The target is a PIN domain-containing protein from the TACK group: MALLENDTIFAYLNEYDPNHATAERIFQKLEKGDIQVEISSVSLIEMELIYRSEKMEDKLLKHLAAVAALPNVKYIALTPDVAVASVYLRQTLNLTFFDSHYAATALNLDRTIISFDKAYDKVPGLTRIKPDTI

The starting antibody Fv, with VH and VL each numbered sequentially: VH: EVQLVQSGAEVKKPGESLKISCKGSGYDFARYWIGWVRQMPGKGLEWMGDIFPLLSFSYYSEKFKVQVTISADKSISTAYLQWSSLKASDTAMYYCARQLTRPKDFFAYWGQGTLVTVSS VL: DIVMTQTPLSLSVTPGQPASISCRSSQSLDYTRLPTTLHWYLQKPGQSPQLLIYEVSKRFEGVPDRFSGSGSGTDFTLKISRVEAEDVGVYYCMQSYSLLTTFGQGTKVEIK

Computed backbone of the complex, before any changes:
Amino acid sequence: MALLENDTIFAYLNEYDPNHATAERIFQKLEKGDIQVEISSVSLIEMELIYRSEKMEDKLLKHLAAVAALPNVKYIALTPDVAVASVYLRQTLNLTFFDSHYAATALNLDRTIISFDKAYDKVPGLTRIKPDTI
Amino acid sequence: EVQLVQSGAEVKKPGESLKISCKGSGYDFARYWIGWVRQMPGKGLEWMGDIFPLLSFSYYSEKFKVQVTISADKSISTAYLQWSSLKASDTAMYYCARQLTRPKDFFAYWGQGTLVTVSS
Amino acid sequence: DIVMTQTPLSLSVTPGQPASISCRSSQSLDYTRLPTTLHWYLQKPGQSPQLLIYEVSKRFEGVPDRFSGSGSGTDFTLKISRVEAEDVGVYYCMQSYSLLTTFGQGTKVEIK
């Protein structure tokens, strides 16, 4: 069971995203139960921050409800061990703030992440699944 | 296919209570927002409020938030619009409607309407 | 609340002729990363409202291609290239930019 990175969720929610069609296909499979994924609780916080910074707060309630209502998803709460690991990965691999959290979360689970972001390829022990291969 | 079937027409007197229903079928009822829309005789459409049945979270137009209660019973796939004390000015057609998709929050699927007549 | 203003409020059209309905919002309905949140509904006599055009210009399933929508910001237009008898009814614009959804007053379209 792979961790679904926020970049795929945002691609699904934003029709102007160049990866929207790929994301739609993944979410159709998720609806059918053809795949199951994990989503970090940190992903929901990032979504709030992005919606605030992009002046989309009026959509946040309905879009957050849409994500929360996704079937075949296991939501992963942030733990202290993952928080420590995220700081280590950020400092040693120069990952961005949220990327370090997603990488640390996935490493503490099945060590797989679904993401468009090649930055995860440099994380030892982590396998990135390209969304277009799903 | 998505269907919303509303309860039948009502004739009431001022001061009486009323609860009308909207039964959803053909989709996962609990995981979609349902809204209520009022249309007074000869007038336009007015949004009253929405409900998300999974979490029982409801949100109201300021005009209606003290006048009505929106609720849902997800076990029977039914949303409700309720008055504790009807007024003659509540005479209207009432529609329920569902959003197009989970992220697209505008109404695409409509019930047939429930006519409520309040007269002495 | 976002006020939606439609013009005209009534329109009498000769069959086969074009029709145009304007909707103006009291503030922009545009988002940077999301589609513009303006929609059009038709309520035929004695019927429930039906979705016609969503997100400015997207036709809902089953809507004929004689219906088109355009606009951005605060100014939006619904066009019917050739009005038919079945197009009679009241047309409403609606914004979903805000949680506080609002409709325009409606435009009644009749055949002469």

All structures and binding effects here come from computation, not from experiment.

The first variant combines VH Arg31Lys with VL Pro35Leu, and predicted binding drops sharply relative to the starting design. VH Arg31 had rested against target Ala69 and hydrogen-bonded to its backbone, while VL Pro35 lay against target Glu15. The variant cannot be placed reliably on the target, and neither swap can be blamed alone. The starting design remains the parent sequence, on which the next variant is built.

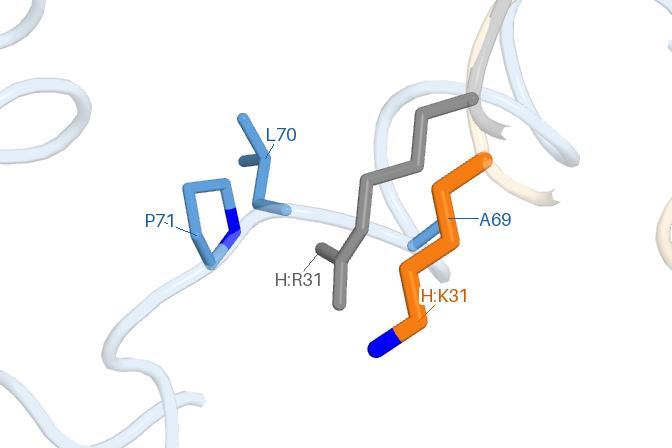
VH Arg31Lys, with the old side chain in gray, the new in orange, and target Ala69, Leu70 and Pro71 in blue. The close-ups each come from a single predicted structure, whose polar contacts are dashed; only those that persist from model to model count as bonds in the text.

With VL Thr37Ser, the modelled interaction keeps about the strength of the parent sequence. Threonine only grazes target Lys59, whereas serine hydrogen-bonds to it. A new hydrogen bond need not bring a net gain, perhaps because both partners give up water to form it. The swap is not kept.

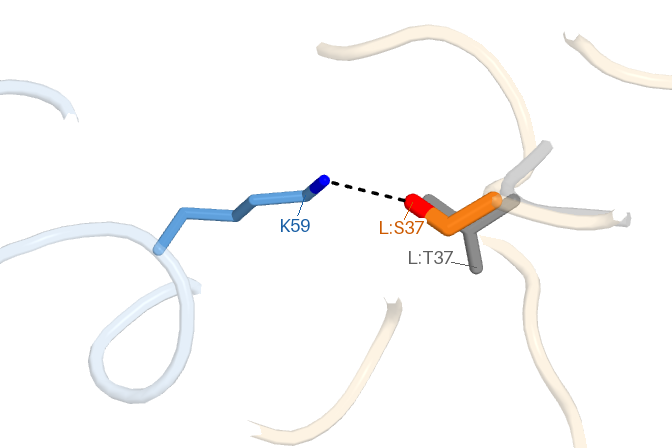
VL Thr37Ser beside target Lys59.

For VL Tyr31Arg, the predicted verdict is a severely impaired binder. Tyrosine lies against target Met56 and Lys59, and with arginine no dependable binding arrangement emerges. The swap probably both removes a flat packing surface and brings a positive charge up to the lysine. Tyrosine stays.

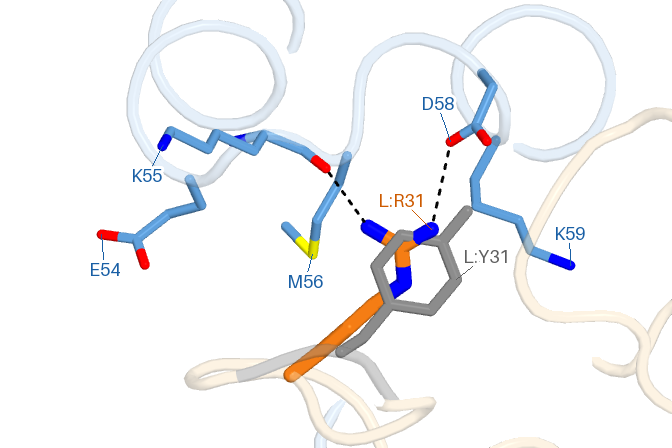
VL Tyr31Arg with target Glu54, Met56, Asp58 and Lys59.

Per the model, VH Asp105Thr moves binding downward from the parent sequence. Threonine still touches target Lys62 but cannot make aspartate's salt bridge to target Lys59, the likeliest cause of the loss. VH Arg102 also leaves target Ala66. New contacts, VH Leu54 with target Ala69 and VL Leu34 with target Asn14, do not compensate, so aspartate stays.

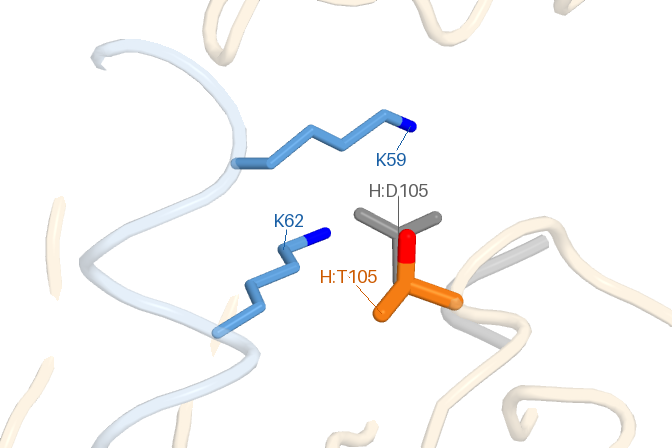
VH Asp105Thr with target Lys59 and Lys62.

The VL Arg33Met variant is expected to bind about as strongly as the parent sequence. Arginine makes a salt bridge to target Glu54 and a backbone hydrogen bond to target Asn14. Methionine gives up both and lies against target Ile50, Glu54 and Met56, so nonpolar contact seems to offset the lost polar bonds. The parent sequence is unchanged.

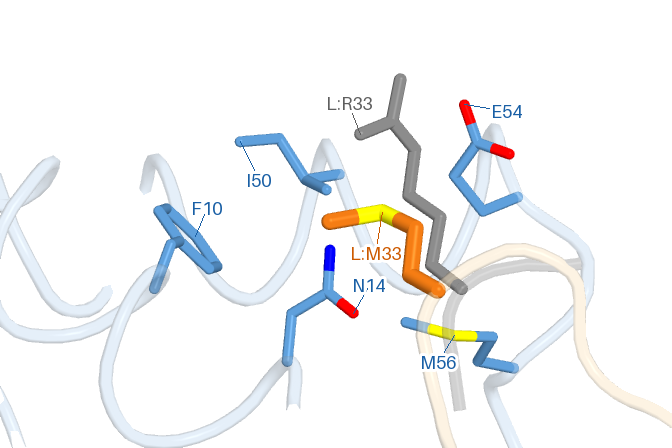
VL Arg33Met among target Phe10, Asn14, Ile50, Glu54 and Met56.

VL Lys58Arg yields an equivalent binder in the prediction. Either side chain forms a salt bridge with target Glu15, suggesting that the two carriers of positive charge are interchangeable here. An added contact between VH Lys104 and that glutamate makes no evident difference, and lysine stays.

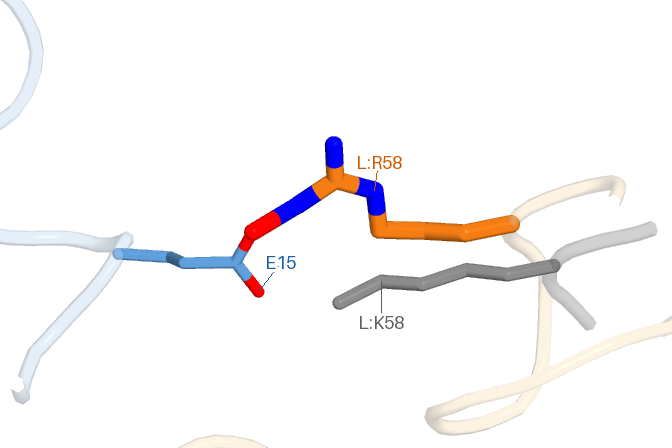
VL Lys58Arg beside target Glu15.

After VL Thr101Pro, computed binding moves upward. Neither residue at this CDR-L3 position makes a lasting contact with the target, so the contacts do not explain the gain. Proline restricts the backbone and might steady the loop, but that is conjecture. This variant becomes the parent sequence.

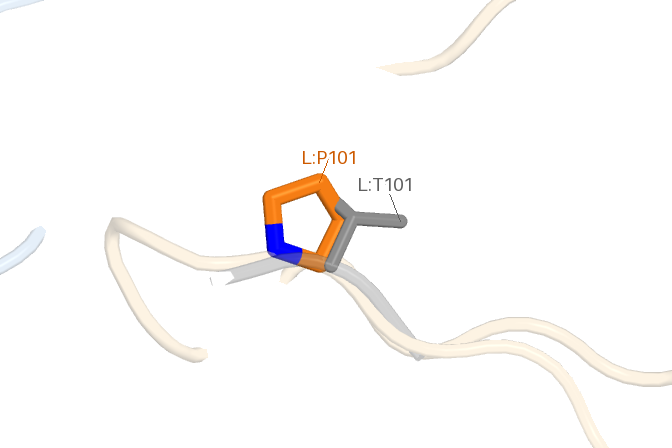
VL Thr101Pro, with no target residue near enough to show.

With VH Phe52Trp, the modelled interaction loses a great deal of strength. In the parent sequence, this CDR-H2 phenylalanine sits against target Ala65 and Ala69, while the variant gives no trustworthy complex. Alanines let a partner come close to a helix, plausibly leaving too little room for tryptophan's double ring. The swap is discarded.

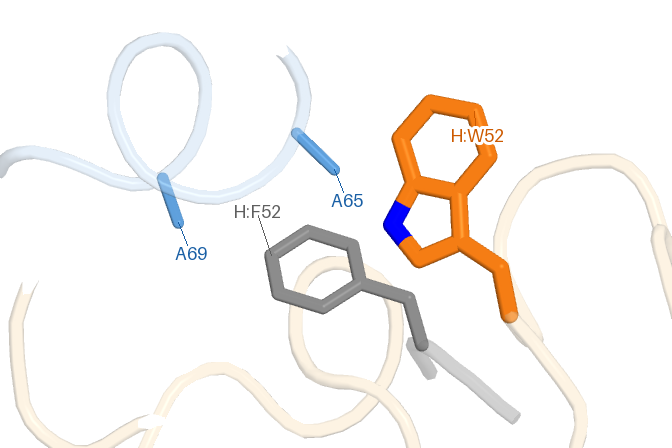
VH Phe52Trp with target Ala65 and Ala69.

The next variant pairs VL Thr37Ser with VL Ser96Thr, and the predicted verdict is an improved binder. VL Ser37 again gains a hydrogen bond to target Lys59, while VL residue 96 keeps its backbone hydrogen bond to the same lysine. VL Thr37Ser alone was neutral in an earlier parent sequence, but VL Ser96Thr is never tried alone, so the credit belongs to the pair. Both are carried forward.

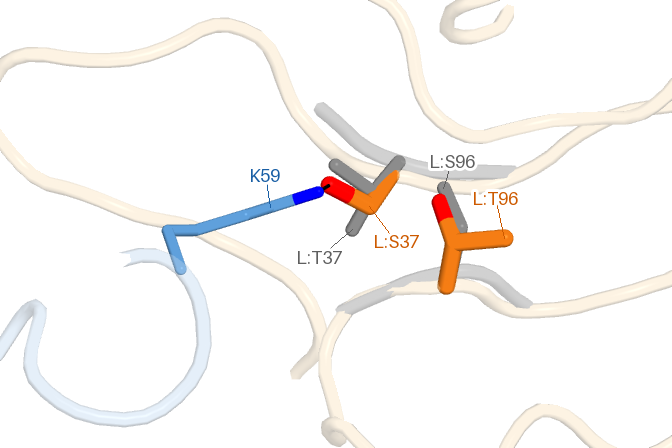
VL Thr37Ser and VL Ser96Thr around target Lys59.

Per the model, VH Phe107Tyr moves binding neither up nor down. This CDR-H3 residue has no persistent contact with the target in either form, so the added hydroxyl apparently finds no partner there. Phenylalanine stays.

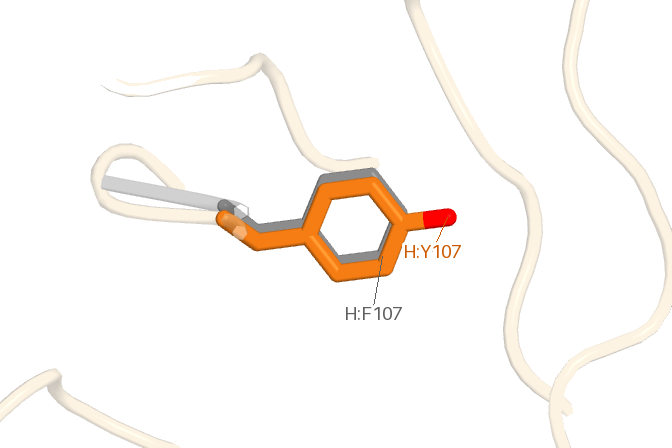
VH Phe107Tyr, with no target residue within drawing range.

The VH Phe52Leu variant gains predicted strength over the parent sequence. Leucine keeps the contact with target Ala65 and gives up target Ala69, which VH Arg102 now reaches. VH Arg31 adds a hydrogen bond to the backbone of target Leu70, although VH Pro103 loses its backbone hydrogen bond to target His63. Taken with the tryptophan result, this suggests that a smaller side chain lets neighbouring loops settle against the helix. The swap joins the parent sequence.

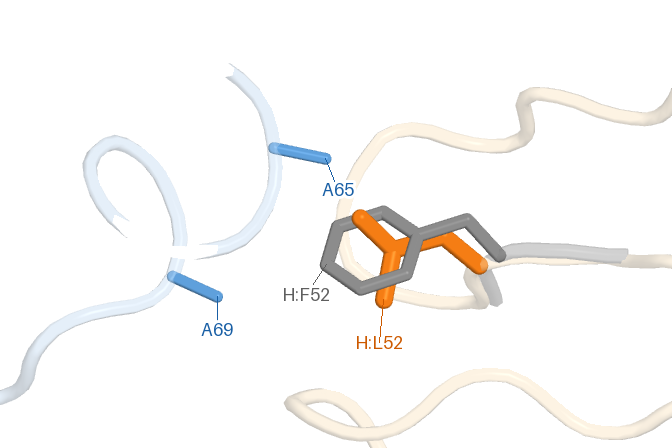
VH Phe52Leu with target Ala65 and Ala69.

For VL Ser37Leu, the computed verdict is an equivalent binder. Leucine leans on target Lys59 instead of hydrogen-bonding to it. Elsewhere, VH Asp105 gains a salt bridge to target Lys62 and VL Arg33 meets target Met56, while VL Pro35 leaves target Tyr16. These changes may cancel, and the hydrogen bond looks dispensable. Serine stays.

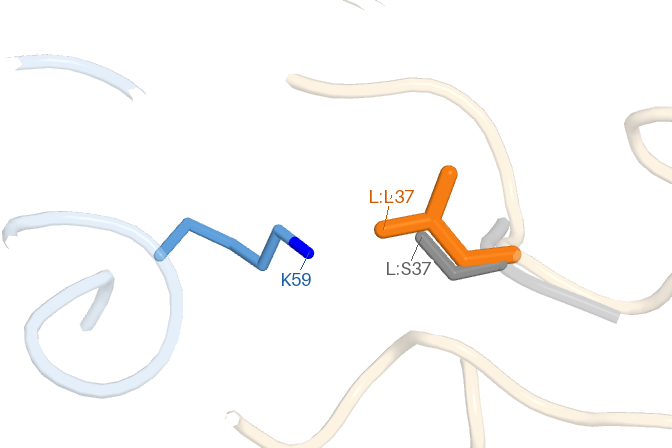
VL Ser37Leu beside target Lys59.

After VH Pro103Lys, modelled binding stays level with the parent sequence. Proline simply rests on target Tyr12. Lysine keeps that contact, hydrogen-bonds to the tyrosine's backbone, touches target Leu13 and forms a salt bridge with target Glu24. The cost of ordering a flexible, charged side chain and stripping its water may consume the benefit. Proline stays.

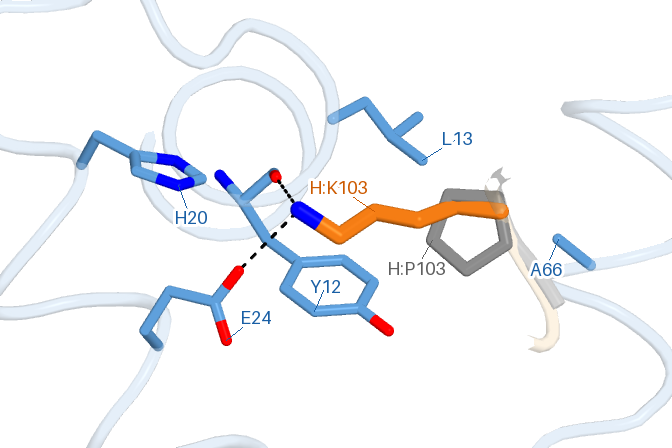
VH Pro103Lys among target Tyr12, Leu13, His20, Glu24 and Ala66.

With VL Ser98Gly, the interaction holds its predicted strength. Both residues merely brush target Asp58, so the serine side chain probably contributes little. The swap is not kept.

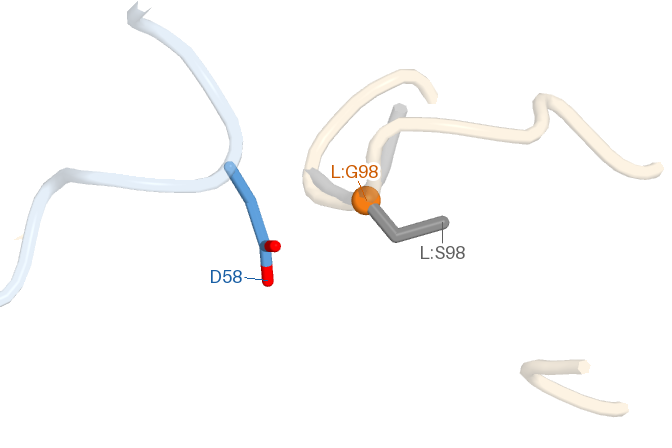
VL Ser98Gly beside target Asp58.

The best design overall carries VH Phe52Leu with VL Thr37Ser, Ser96Thr and Thr101Pro, and is predicted to bind far better than the starting design.

Its sequence is: VH: EVQLVQSGAEVKKPGESLKISCKGSGYDFARYWIGWVRQMPGKGLEWMGDILPLLSFSYYSEKFKVQVTISADKSISTAYLQWSSLKASDTAMYYCARQLTRPKDFFAYWGQGTLVTVSS VL: DIVMTQTPLSLSVTPGQPASISCRSSQSLDYTRLPTSLHWYLQKPGQSPQLLIYEVSKRFEGVPDRFSGSGSGTDFTLKISRVEAEDVGVYYCMQTYSLLPTFGQGTKVEIK

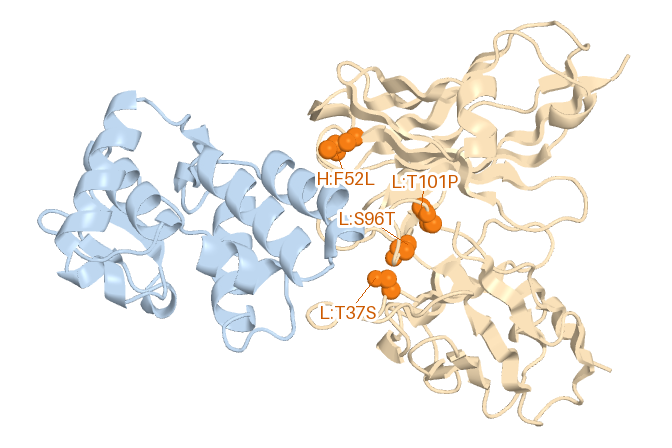
The final complex, with the target in pale blue, the binder in pale orange and the changed side chains as orange spheres.

Against this target, the predictions favor a binder that surrounds target Lys59 and Lys62 with acidic, polar and aromatic groups. The first lysine meets VH Asp105 and VL Tyr31, both costly to replace in the swaps tried, along with VL Ser37 and the backbone of VL Thr96. The second meets VH Asp50, Trp33 and Tyr59. Target glutamates take positive partners: Glu15 pairs with VH Lys104 and VL Lys58, Glu31 with VH Arg102, and Glu54 with VL Arg33, where methionine serves about as well.

The target helix bearing Ala65 and Ala69 favors a modest hydrophobic side chain at VH 52, leucine over phenylalanine, with VH Arg31 bonding to the target backbone nearby. Away from direct contact, proline is favored at VL 101. The predictions argue against tryptophan at VH 52, arginine at VL 31, losing the acid at VH 105, and combining VH Arg31Lys with VL Pro35Leu. Extra contacts alone, as with lysine at VH 103, do not ensure stronger predicted binding.